The target was a DUF4178 domain-containing protein from Micromonosporaceae.

Target sequence: MGFFDRQVAASDVEPEPIREPRPAWMKPEAVIPGVVAESHVLVHTDRVAVAISGLLAYPAGFEFSVTAVLRTPDRRVDLMHHHRVGYWAGQPVPAEFLRVGVQFADGSTVTNMDRRSLTPLDAEPAGRLLFPGSSQSDARRHEAHYWIWPLPPSGPVTFVCEWPAYDMPESRLEVDGQVILDAAARAVRLWPDTDETTG

Starting nanobody, numbered sequentially rather than by an antibody scheme: EVQLVESGGGLVQPGGSLRLSCAASGFTLRYYSFSWVRQAPGKGLEWVSYISDDSSYINYADSVKGRFTISRDNSKNTLYLQMNSLRAEDTASYYCARLDNEYFFLYVWGQGTLVTVSS

Co-folded model of the target and the binder:
Amino acid sequence: MGFFDRQVAASDVEPEPIREPRPAWMKPEAVIPGVVAESHVLVHTDRVAVAISGLLAYPAGFEFSVTAVLRTPDRRVDLMHHHRVGYWAGQPVPAEFLRVGVQFADGSTVTNMDRRSLTPLDAEPAGRLLFPGSSQSDARRHEAHYWIWPLPPSGPVTFVCEWPAYDMPESRLEVDGQVILDAAARAVRLWPDTDETTG
Amino acid sequence: EVQLVESGGGLVQPGGSLRLSCAASGFTLRYYSFSWVRQAPGKGLEWVSYISDDSSYINYADSVKGRFTISRDNSKNTLYLQMNSLRAEDTASYYCARLDNEYFFLYVWGQGTLVTVSS
Repeated sequence: MGFFDRQVAASDVEPEPIREPRPAWMKPEAVIPGVVAESHVLVHTDRVAVAISGLLAYPAGFEFSVTAVLRTPDRRVDLMHHHRVGYWAGQPVPAEFLRVGVQFADGSTVTNMDRRSLTPLDAEPAGRLLFPGSSQSDARRHEAHYWIWPLPPSGPVTFVCEWPAYDMPESRLEVDGQVILDAAARAVRLWPDTDETTG
Repeated sequence: EVQLVESGGGLVQPGGSLRLSCAASGFTLRYYSFSWVRQAPGKGLEWVSYISDDSSYINYADSVKGRFTISRDNSKNTLYLQMNSLRAEDTASYYCARLDNEYFFLYVWGQGTLVTVSS
């Protein structure tokens, strides 16, 4: 008796792979990332909390999650659904937008207010990249995912957040970049020969 | 195999209308979010409009709000941009672009279609 006790229907249909060159700055598809196992609370006040979590490191970059929570629900948080389009449109950033950035040991910075996503990226982009991903919001909670390329240098990685609508000034949380680099060294490439372009 | 092909551009007088189409092949349109982006002669790229994968979230650049409408027809695997009340400043090559499924960057682009607004 199998663990799930089910009969699996046979399938002899294989989807055809879409074969296109992948830029080096994209998150790889067939890699299990190394994990930084801790969540870090960046801000915790009587009104708001912001935490950094879900630090997952890949051979060339890493991702993280931001969770922002209000003690008292406020429907203005629902405006976070508009943030990915707001920074695309070049309009003033509303006070309800949670500003997120990262500073690296070499002094370079990336933020979720960067407008480079309005242009096509080539195989050799200038500097570091930060891309927002999926997010969920309701009146109390905002969760957002971010991808950063390339991996940090050794030394401090400083997460920076600001949330003007809730009087959260620029706040900082430092993480040892070596922890991210060590996690990246634990990443597992699943099928290296099937991920290669055969031309 | 993964392609986006724009069509429907051309010469139009100020105040006129055009409907651009963006035909997708090699993938299913309904799983992706899209943008229209334009490039006026001698200028950089300008974002025009965005539509989410389920069409529940749509937005426009201020320069085109109220005049342009983005839409999709998933049964025809095609994205549209209806452009009304056209102005000389709308003269540009128009591109549709697919966003990455996981992170919001423009990865797959069409070849563009030229819109010229002049008398």

Every structure and binding effect described here was a computational prediction, not a measurement.

The first trial made E102D and L106S in the binder's CDR3. Glu102 formed a salt bridge with target Lys27 and lay near the like-charged Glu63, while Leu106 grazed the target around Leu118. Owing to these mutations, the predicted complex weakened greatly. No reliable pose emerged to show which shortened side chain was responsible, and the starting design remained the current lead.

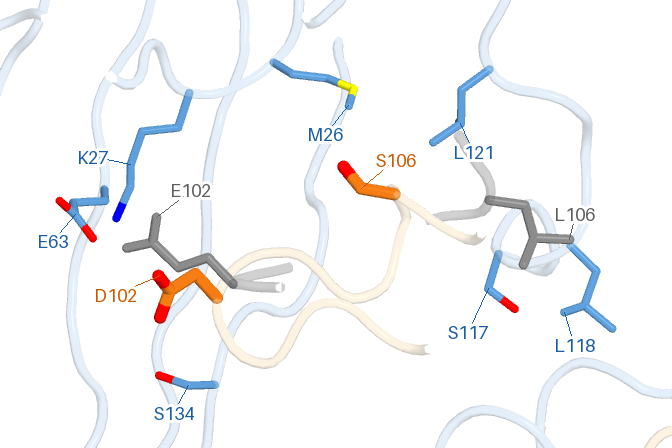
E102D and L106S near target Lys27, Glu63 and Leu118, with old side chains gray, new ones orange and target residues blue. Here and below, any dashes link polar atoms that lie close in one sampled model; the description keeps to bonds found in a majority of the models.

Trial 2 tested F105Y, at a ring resting against target Trp25, Met26 and Phe131. If this mutation were made, the prediction indicated, binding would improve. In a shifted pose, Tyr105 kept that packing, reached target Trp147 and hydrogen-bonded to the backbone of Lys27. Its hydroxyl probably supplied a polar anchor beside the aromatic patch. This variant became the current lead.

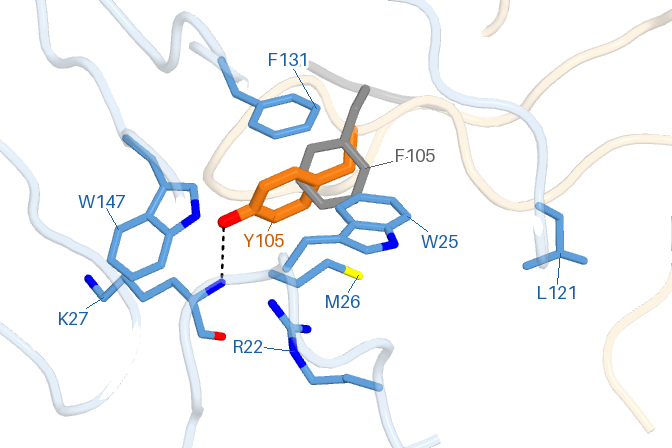
F105Y with target Trp25, Met26, Lys27, Phe131 and Trp147.

Trial 3 paired Y103W with the reversion Y105F. Tyr103 lay against target Phe131, Gly133 and His145 through Trp147 and hydrogen-bonded to Glu63, while Tyr105 held the Lys27 backbone. Once both mutations were introduced, the nanobody became a weaker predicted binder. The pose moved, and although both rings still packed extensively, both hydrogen bonds vanished. Packing alone apparently could not replace them.

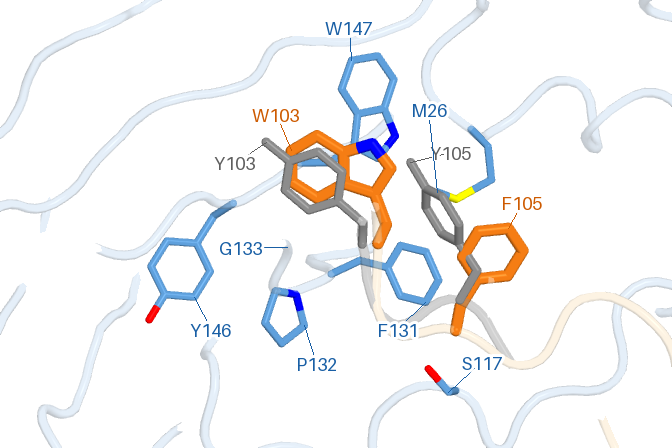
Y103W and Y105F with target Met26, Phe131 and Trp147.

Trial 4 combined E102D, Y103F, Y105F and Y107D, altering the binder's partners for target Lys27 and Glu63, along with Tyr107, which lay on target Pro23, Trp25 and Met26. Engineered into the current lead, these mutations sharply loosened predicted binding. The model could not place the binder with confidence. Removing both anchoring hydroxyls may have contributed, though no mutation was isolated.

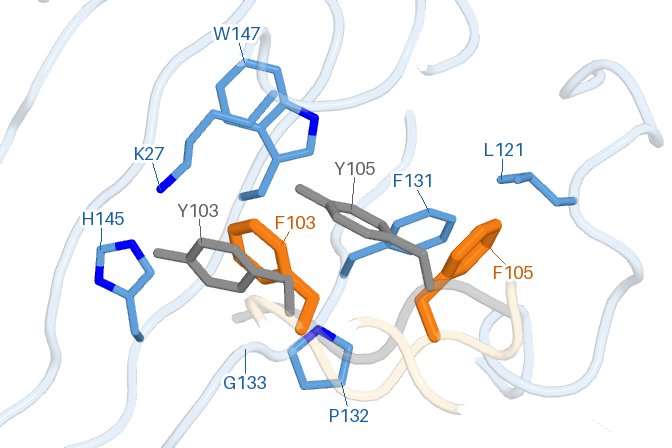
Y103F and Y105F with target Lys27, Phe131 and Trp147.

Trial 5 made Y31S in CDR1 and D100S, N101Q and Y107D in CDR3. Tyr31 and Asn101 had no persistent contacts, Asp100 paired with target Arg22, and Tyr107 covered the Pro23 patch. With these in place, predicted binding was weaker than for the current lead. The pose shifted, and none of the new residues steadily engaged the target. Losing the Asp100 salt bridge was one possible cost, although binder Glu102 took up Arg22.

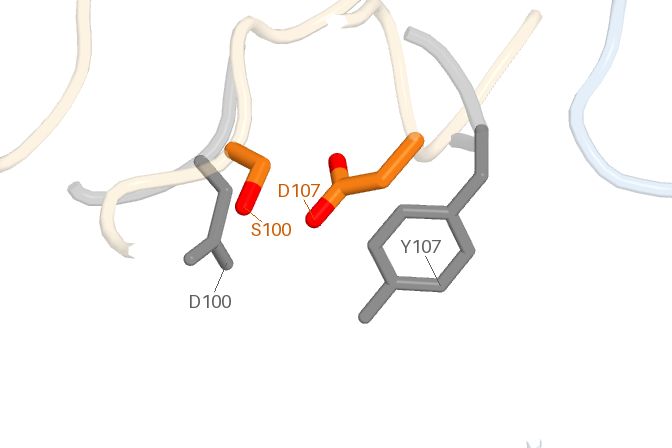
Y107D and D100S, with the old binder laid onto the new pose and no target residue near enough to draw.

Trial 6 introduced L29F, L99E, N101R and F104W. Leu29 and Asn101 lacked steady contacts. Leu99 and Phe104 touched target Val85, and Phe104 also lay on Pro132 and Gly133, with a main-chain hydrogen bond to Pro132. Owing to this set, the modelled complex strengthened. Glu99 formed a salt bridge with target Arg84, and Trp104 kept its main-chain bond while extending to Arg84 and Trp88. Binder Tyr50 also met Arg84, whereas Phe29 and Arg101 stayed unengaged. Surrounding the arginine with an acid and aromatic rings plausibly helped, and all four mutations were carried forward.

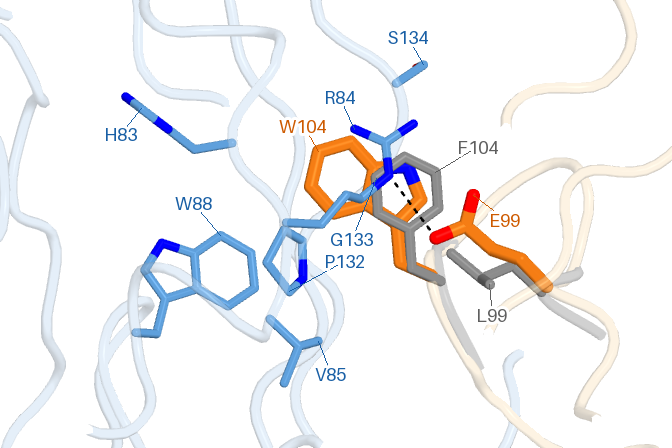
F104W and L99E with target Arg84, Trp88 and Pro132.

Trial 7 made Y57K and N59S in CDR2, together with L106S and Y107W. Tyr57 rested on target His82, Asn59 brushed His82 and Arg84, Leu106 skimmed Leu118, and Tyr107 lay on the Pro23 patch. If these mutations were made, binding would probably be severely compromised. No dependable pose was found, though the recurrence of L106S cast some suspicion on that serine.

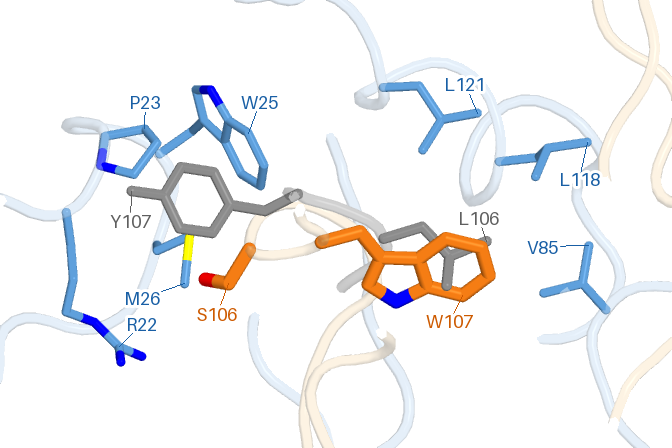
Y107W and L106S overlaid on the earlier pose, near target Pro23, Trp25 and Leu118.

Trial 8 combined Y57Q, at the contact with target His82, and A97L, at the base of CDR3 and without steady target contacts. Once they were introduced, the nanobody became a much weaker predicted binder. With no trustworthy pose, contacts offered no explanation, but a bulkier residue 97 might have disturbed the loop's footing.

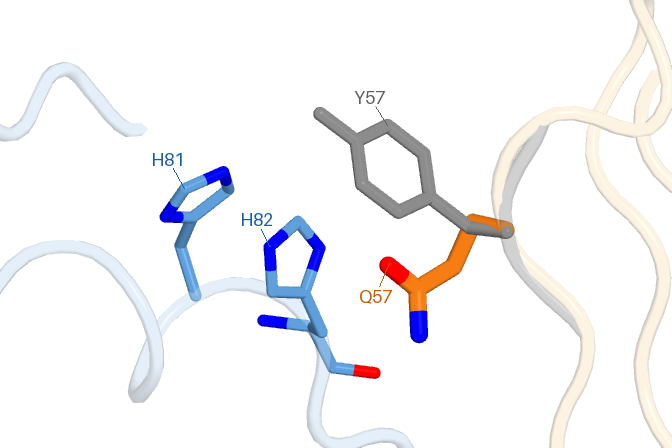
Y57Q overlaid on the earlier pose, beside target His81 and His82.

Trial 9 tested Y103E, replacing the ring that lay among target Phe131, Tyr146 and Trp147 and bonded to Glu63. Engineered into the current lead, this mutation greatly loosened predicted binding, leaving no credible pose. Glutamate probably failed on two grounds: it could not fill the aromatic site, and it would bring a negative charge toward Glu63.

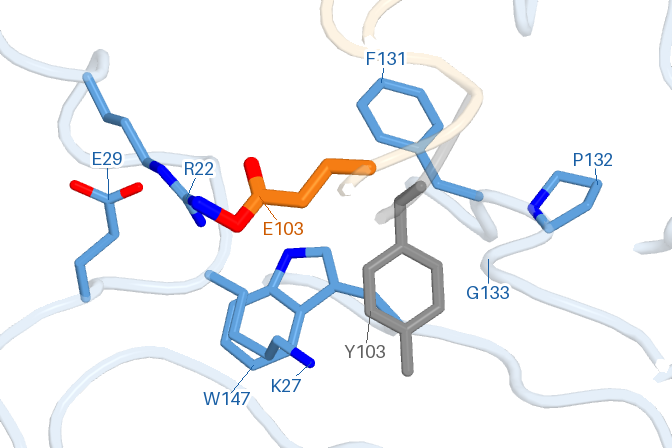
Y103E with target Lys27, Phe131 and Trp147.

Trial 10 made Y103G and Y105F, at the tyrosines bonded to target Glu63 and the Lys27 backbone. With both in place, predicted binding was far weaker than for the current lead. The binder's placement became uncertain, plausibly because glycine emptied the site and loosened the loop while phenylalanine gave up the other anchor.

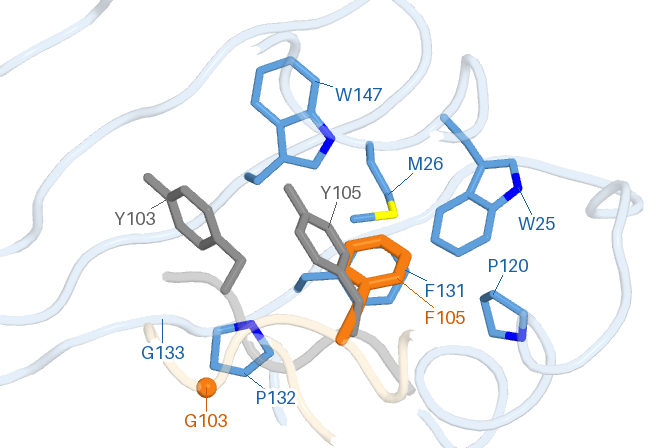
Y103G and Y105F overlaid on the earlier pose, near target Trp25, Phe131 and Trp147.

Trial 11 combined D100W, E102D, L106R and Y107F. Asp100 and Glu102 paired with target Arg22 and Lys27, Leu106 grazed Leu118, and Tyr107 lay against Pro23, Trp25 and Met26. Owing to these mutations, the computed complex weakened greatly and had no reliable pose. Removing one acid and shortening another, while adding a positive charge, may have suited this basic surface poorly.

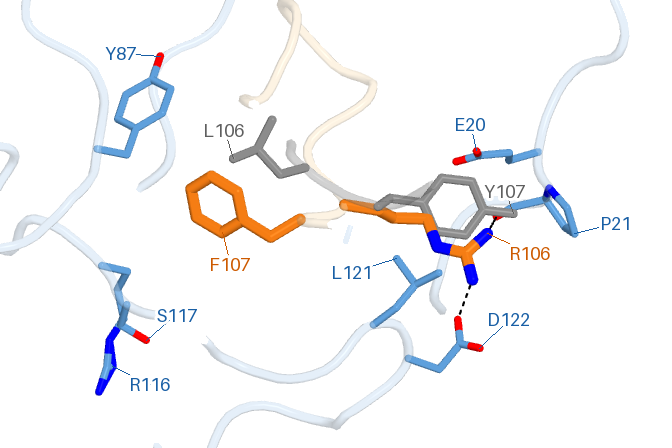
L106R and Y107F with target Pro21, Arg116 and Leu121.

Trial 12 made N59G, E99R, E102Q and L106S. Asn59 and Leu106 made only glancing contacts, whereas Glu99 and Glu102 paired with target Arg84 and Lys27. If these mutations were made, binding would be expected to suffer badly. No convincing pose remained. Charge offered a likely explanation, since Arg99 could repel Arg84 and Gln102 could form no salt bridge.

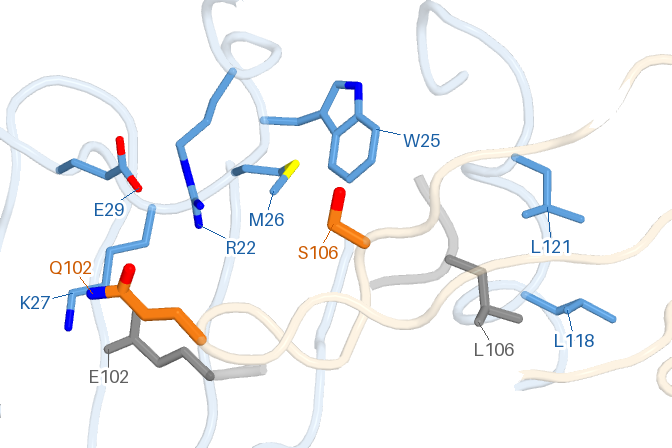
E102Q and L106S overlaid on the earlier pose, near target Lys27 and Leu118.

Trial 13 tested N59M and L106M, where the old residues brushed target His82 and Arg84, and Leu118, respectively. Once both were introduced, the nanobody was predicted to bind about as tightly as before. Met59 packed against target Val85 and Met106 remained peripheral. Elsewhere, binder Tyr105 gained a hydrogen bond to target Trp25, while Glu99 lost its salt bridge. The changes may have balanced out, and neither mutation was retained.

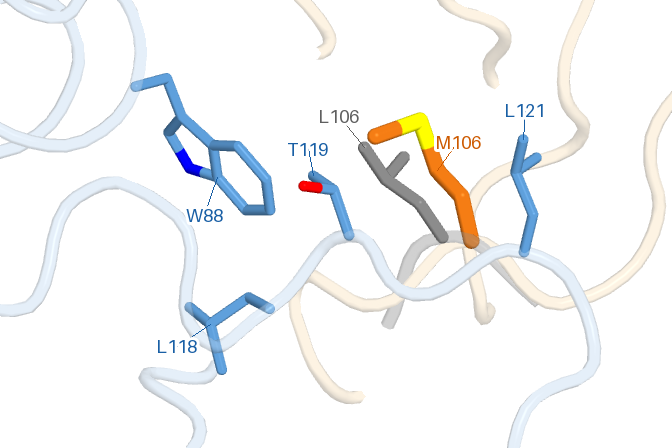
L106M with target Leu118 and Thr119.

Trial 14 paired E102D with L106M. Glu102 bridged to target Lys27 and shared a main-chain bond with Ser134, while Leu106 skimmed Leu118. Engineered into the current lead, the pair loosened predicted binding. Asp102 kept the main-chain bond but exchanged Lys27 for Arg22, Met106 packed on Leu118, and the Glu99 salt bridge was again lost. Because L106M had appeared in a neutral variant, aspartate's shorter reach was the likelier cause.

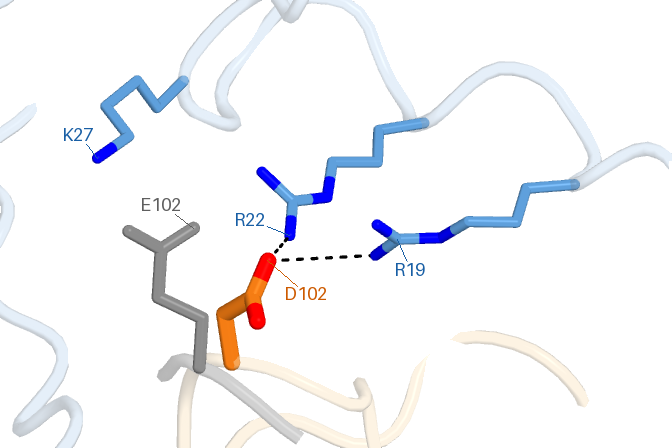
E102D with target Arg19, Arg22 and Lys27.

Trial 15 combined Y57Q and Y107D, replacing the tyrosines on target His82 and on Pro23, Trp25 and Met26. With these in place, predicted binding was stronger than for the current lead, and both were adopted. Gln57 only brushed target His82 through Arg84, Asp107 retained Met26, and binder Tyr105 gained a hydrogen bond to Arg22. That bond may have helped, but the contacts did not fully explain the gain. Both mutations had appeared in poorer variants, suggesting that their companions, such as A97L, or the background had mattered there.

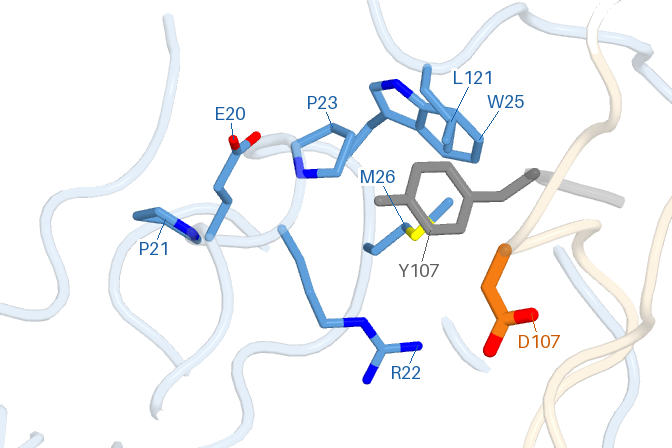
Y107D with target Arg22, Pro23, Trp25 and Met26.

Trial 16 tested W104L. Trp104 now lay against target Arg84, Tyr87, Pro132 and Gly133, with backbone hydrogen bonds involving Arg116 and Pro132. Owing to this mutation, the predicted complex weakened greatly. Leu104 kept the Pro132 bond and touched Trp88 but lost Gly133 and Arg116, and binder Tyr105 released target Arg22 and Trp25. A broad aromatic ring was probably needed to brace the loop.

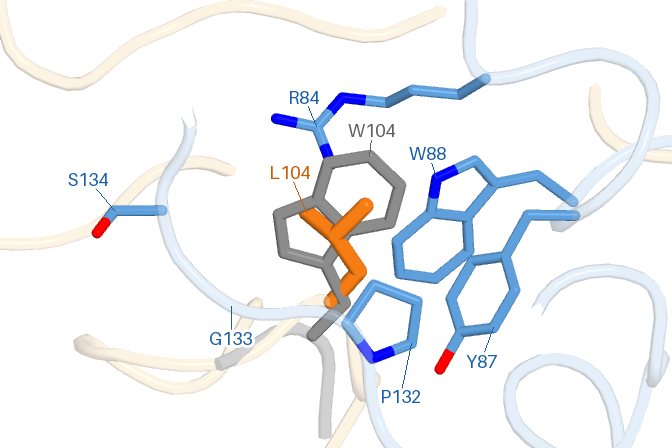
W104L with target Arg84, Tyr87 and Pro132.

Trial 17 made Q57R and L106E, where Gln57 grazed target His82 through Arg84 and Leu106 now packed against Arg116. If both were made, binding would probably be greatly compromised. Arg57 hydrogen-bonded to His82 and Glu106 paired with Arg116, yet the pose shifted, and binder Trp47, Glu102 and Trp104 lost packing on target Trp88, Lys27 and Tyr87, respectively. The new polar contacts apparently came at the expense of better ones.

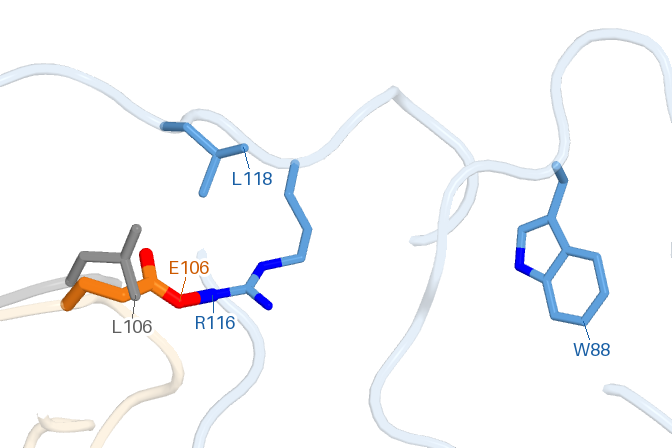
L106E with target Trp88, Arg116 and Leu118.

Trial 18 combined S35G, Y50M, Y105G and L106V. Ser35 brushed target Trp88, Tyr50 bonded to Arg84 and packed on Trp88, Tyr105 anchored the Trp25 patch, and Leu106 touched Arg116. Once these were introduced, the nanobody became a far weaker predicted binder with no dependable pose. Losing both well-connected tyrosines was the likeliest reason.

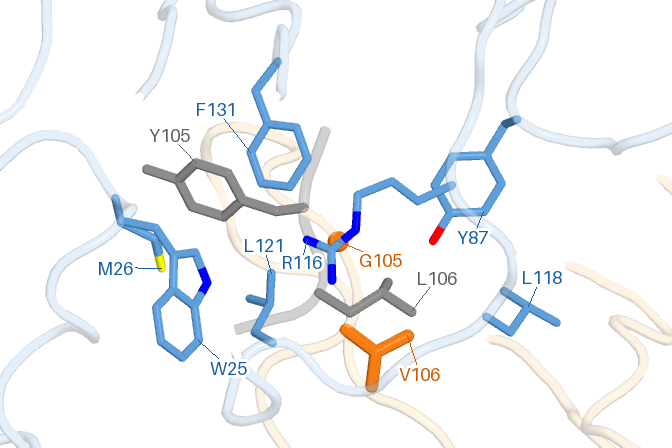
Y105G and L106V with target Trp25, Phe131 and Arg116.

The best design came from trial 15 and carried L29F, Y57Q, L99E, N101R, F104W, F105Y and Y107D. Its interface was modelled confidently, and its predicted binding was far stronger than that of the start.

Final sequence: EVQLVESGGGLVQPGGSLRLSCAASGFTFRYYSFSWVRQAPGKGLEWVSYISDDSSQINYADSVKGRFTISRDNSKNTLYLQMNSLRAEDTASYYCAREDREYWYLDVWGQGTLVTVSS

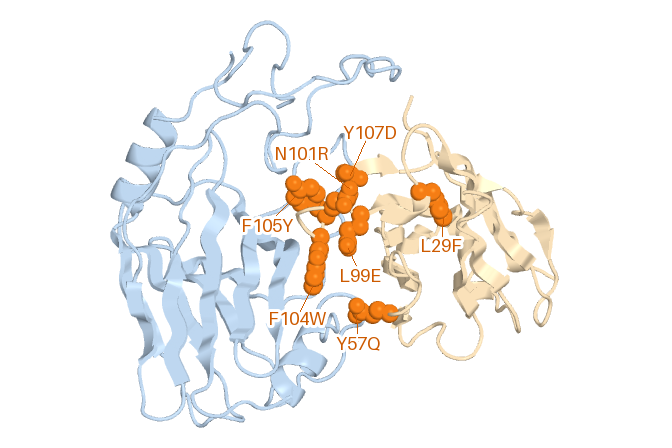
The final complex, with the target pale blue, the binder pale orange and side chains differing from the start shown as orange spheres.

Overall, the predictions favored an aromatic CDR3 core flanked by acids. Binder position 103 called for tyrosine, packing near target Phe131 and Trp147 and bonding to Glu63. Position 104 suited a large ring, with tryptophan spanning target Arg84 and Pro132, and position 105 favored tyrosine over phenylalanine, bonding to the Lys27 backbone and Arg22. Binder Glu99, Asp100 and Glu102 matched target Arg84, Arg22 and Lys27, with glutamate's length apparently preferred at 102. Around this core, binder Tyr50 and Trp47 covered target Trp88, while Val37, Leu45 and Trp109 met Leu118 through Leu121. Positions 57 and 107 needed no ring, and 106 accommodated leucine or methionine. The predictions argued against removing the core's rings or hydroxyls and, less directly, against shortening or neutralizing its acids or placing small or charged residues at 106.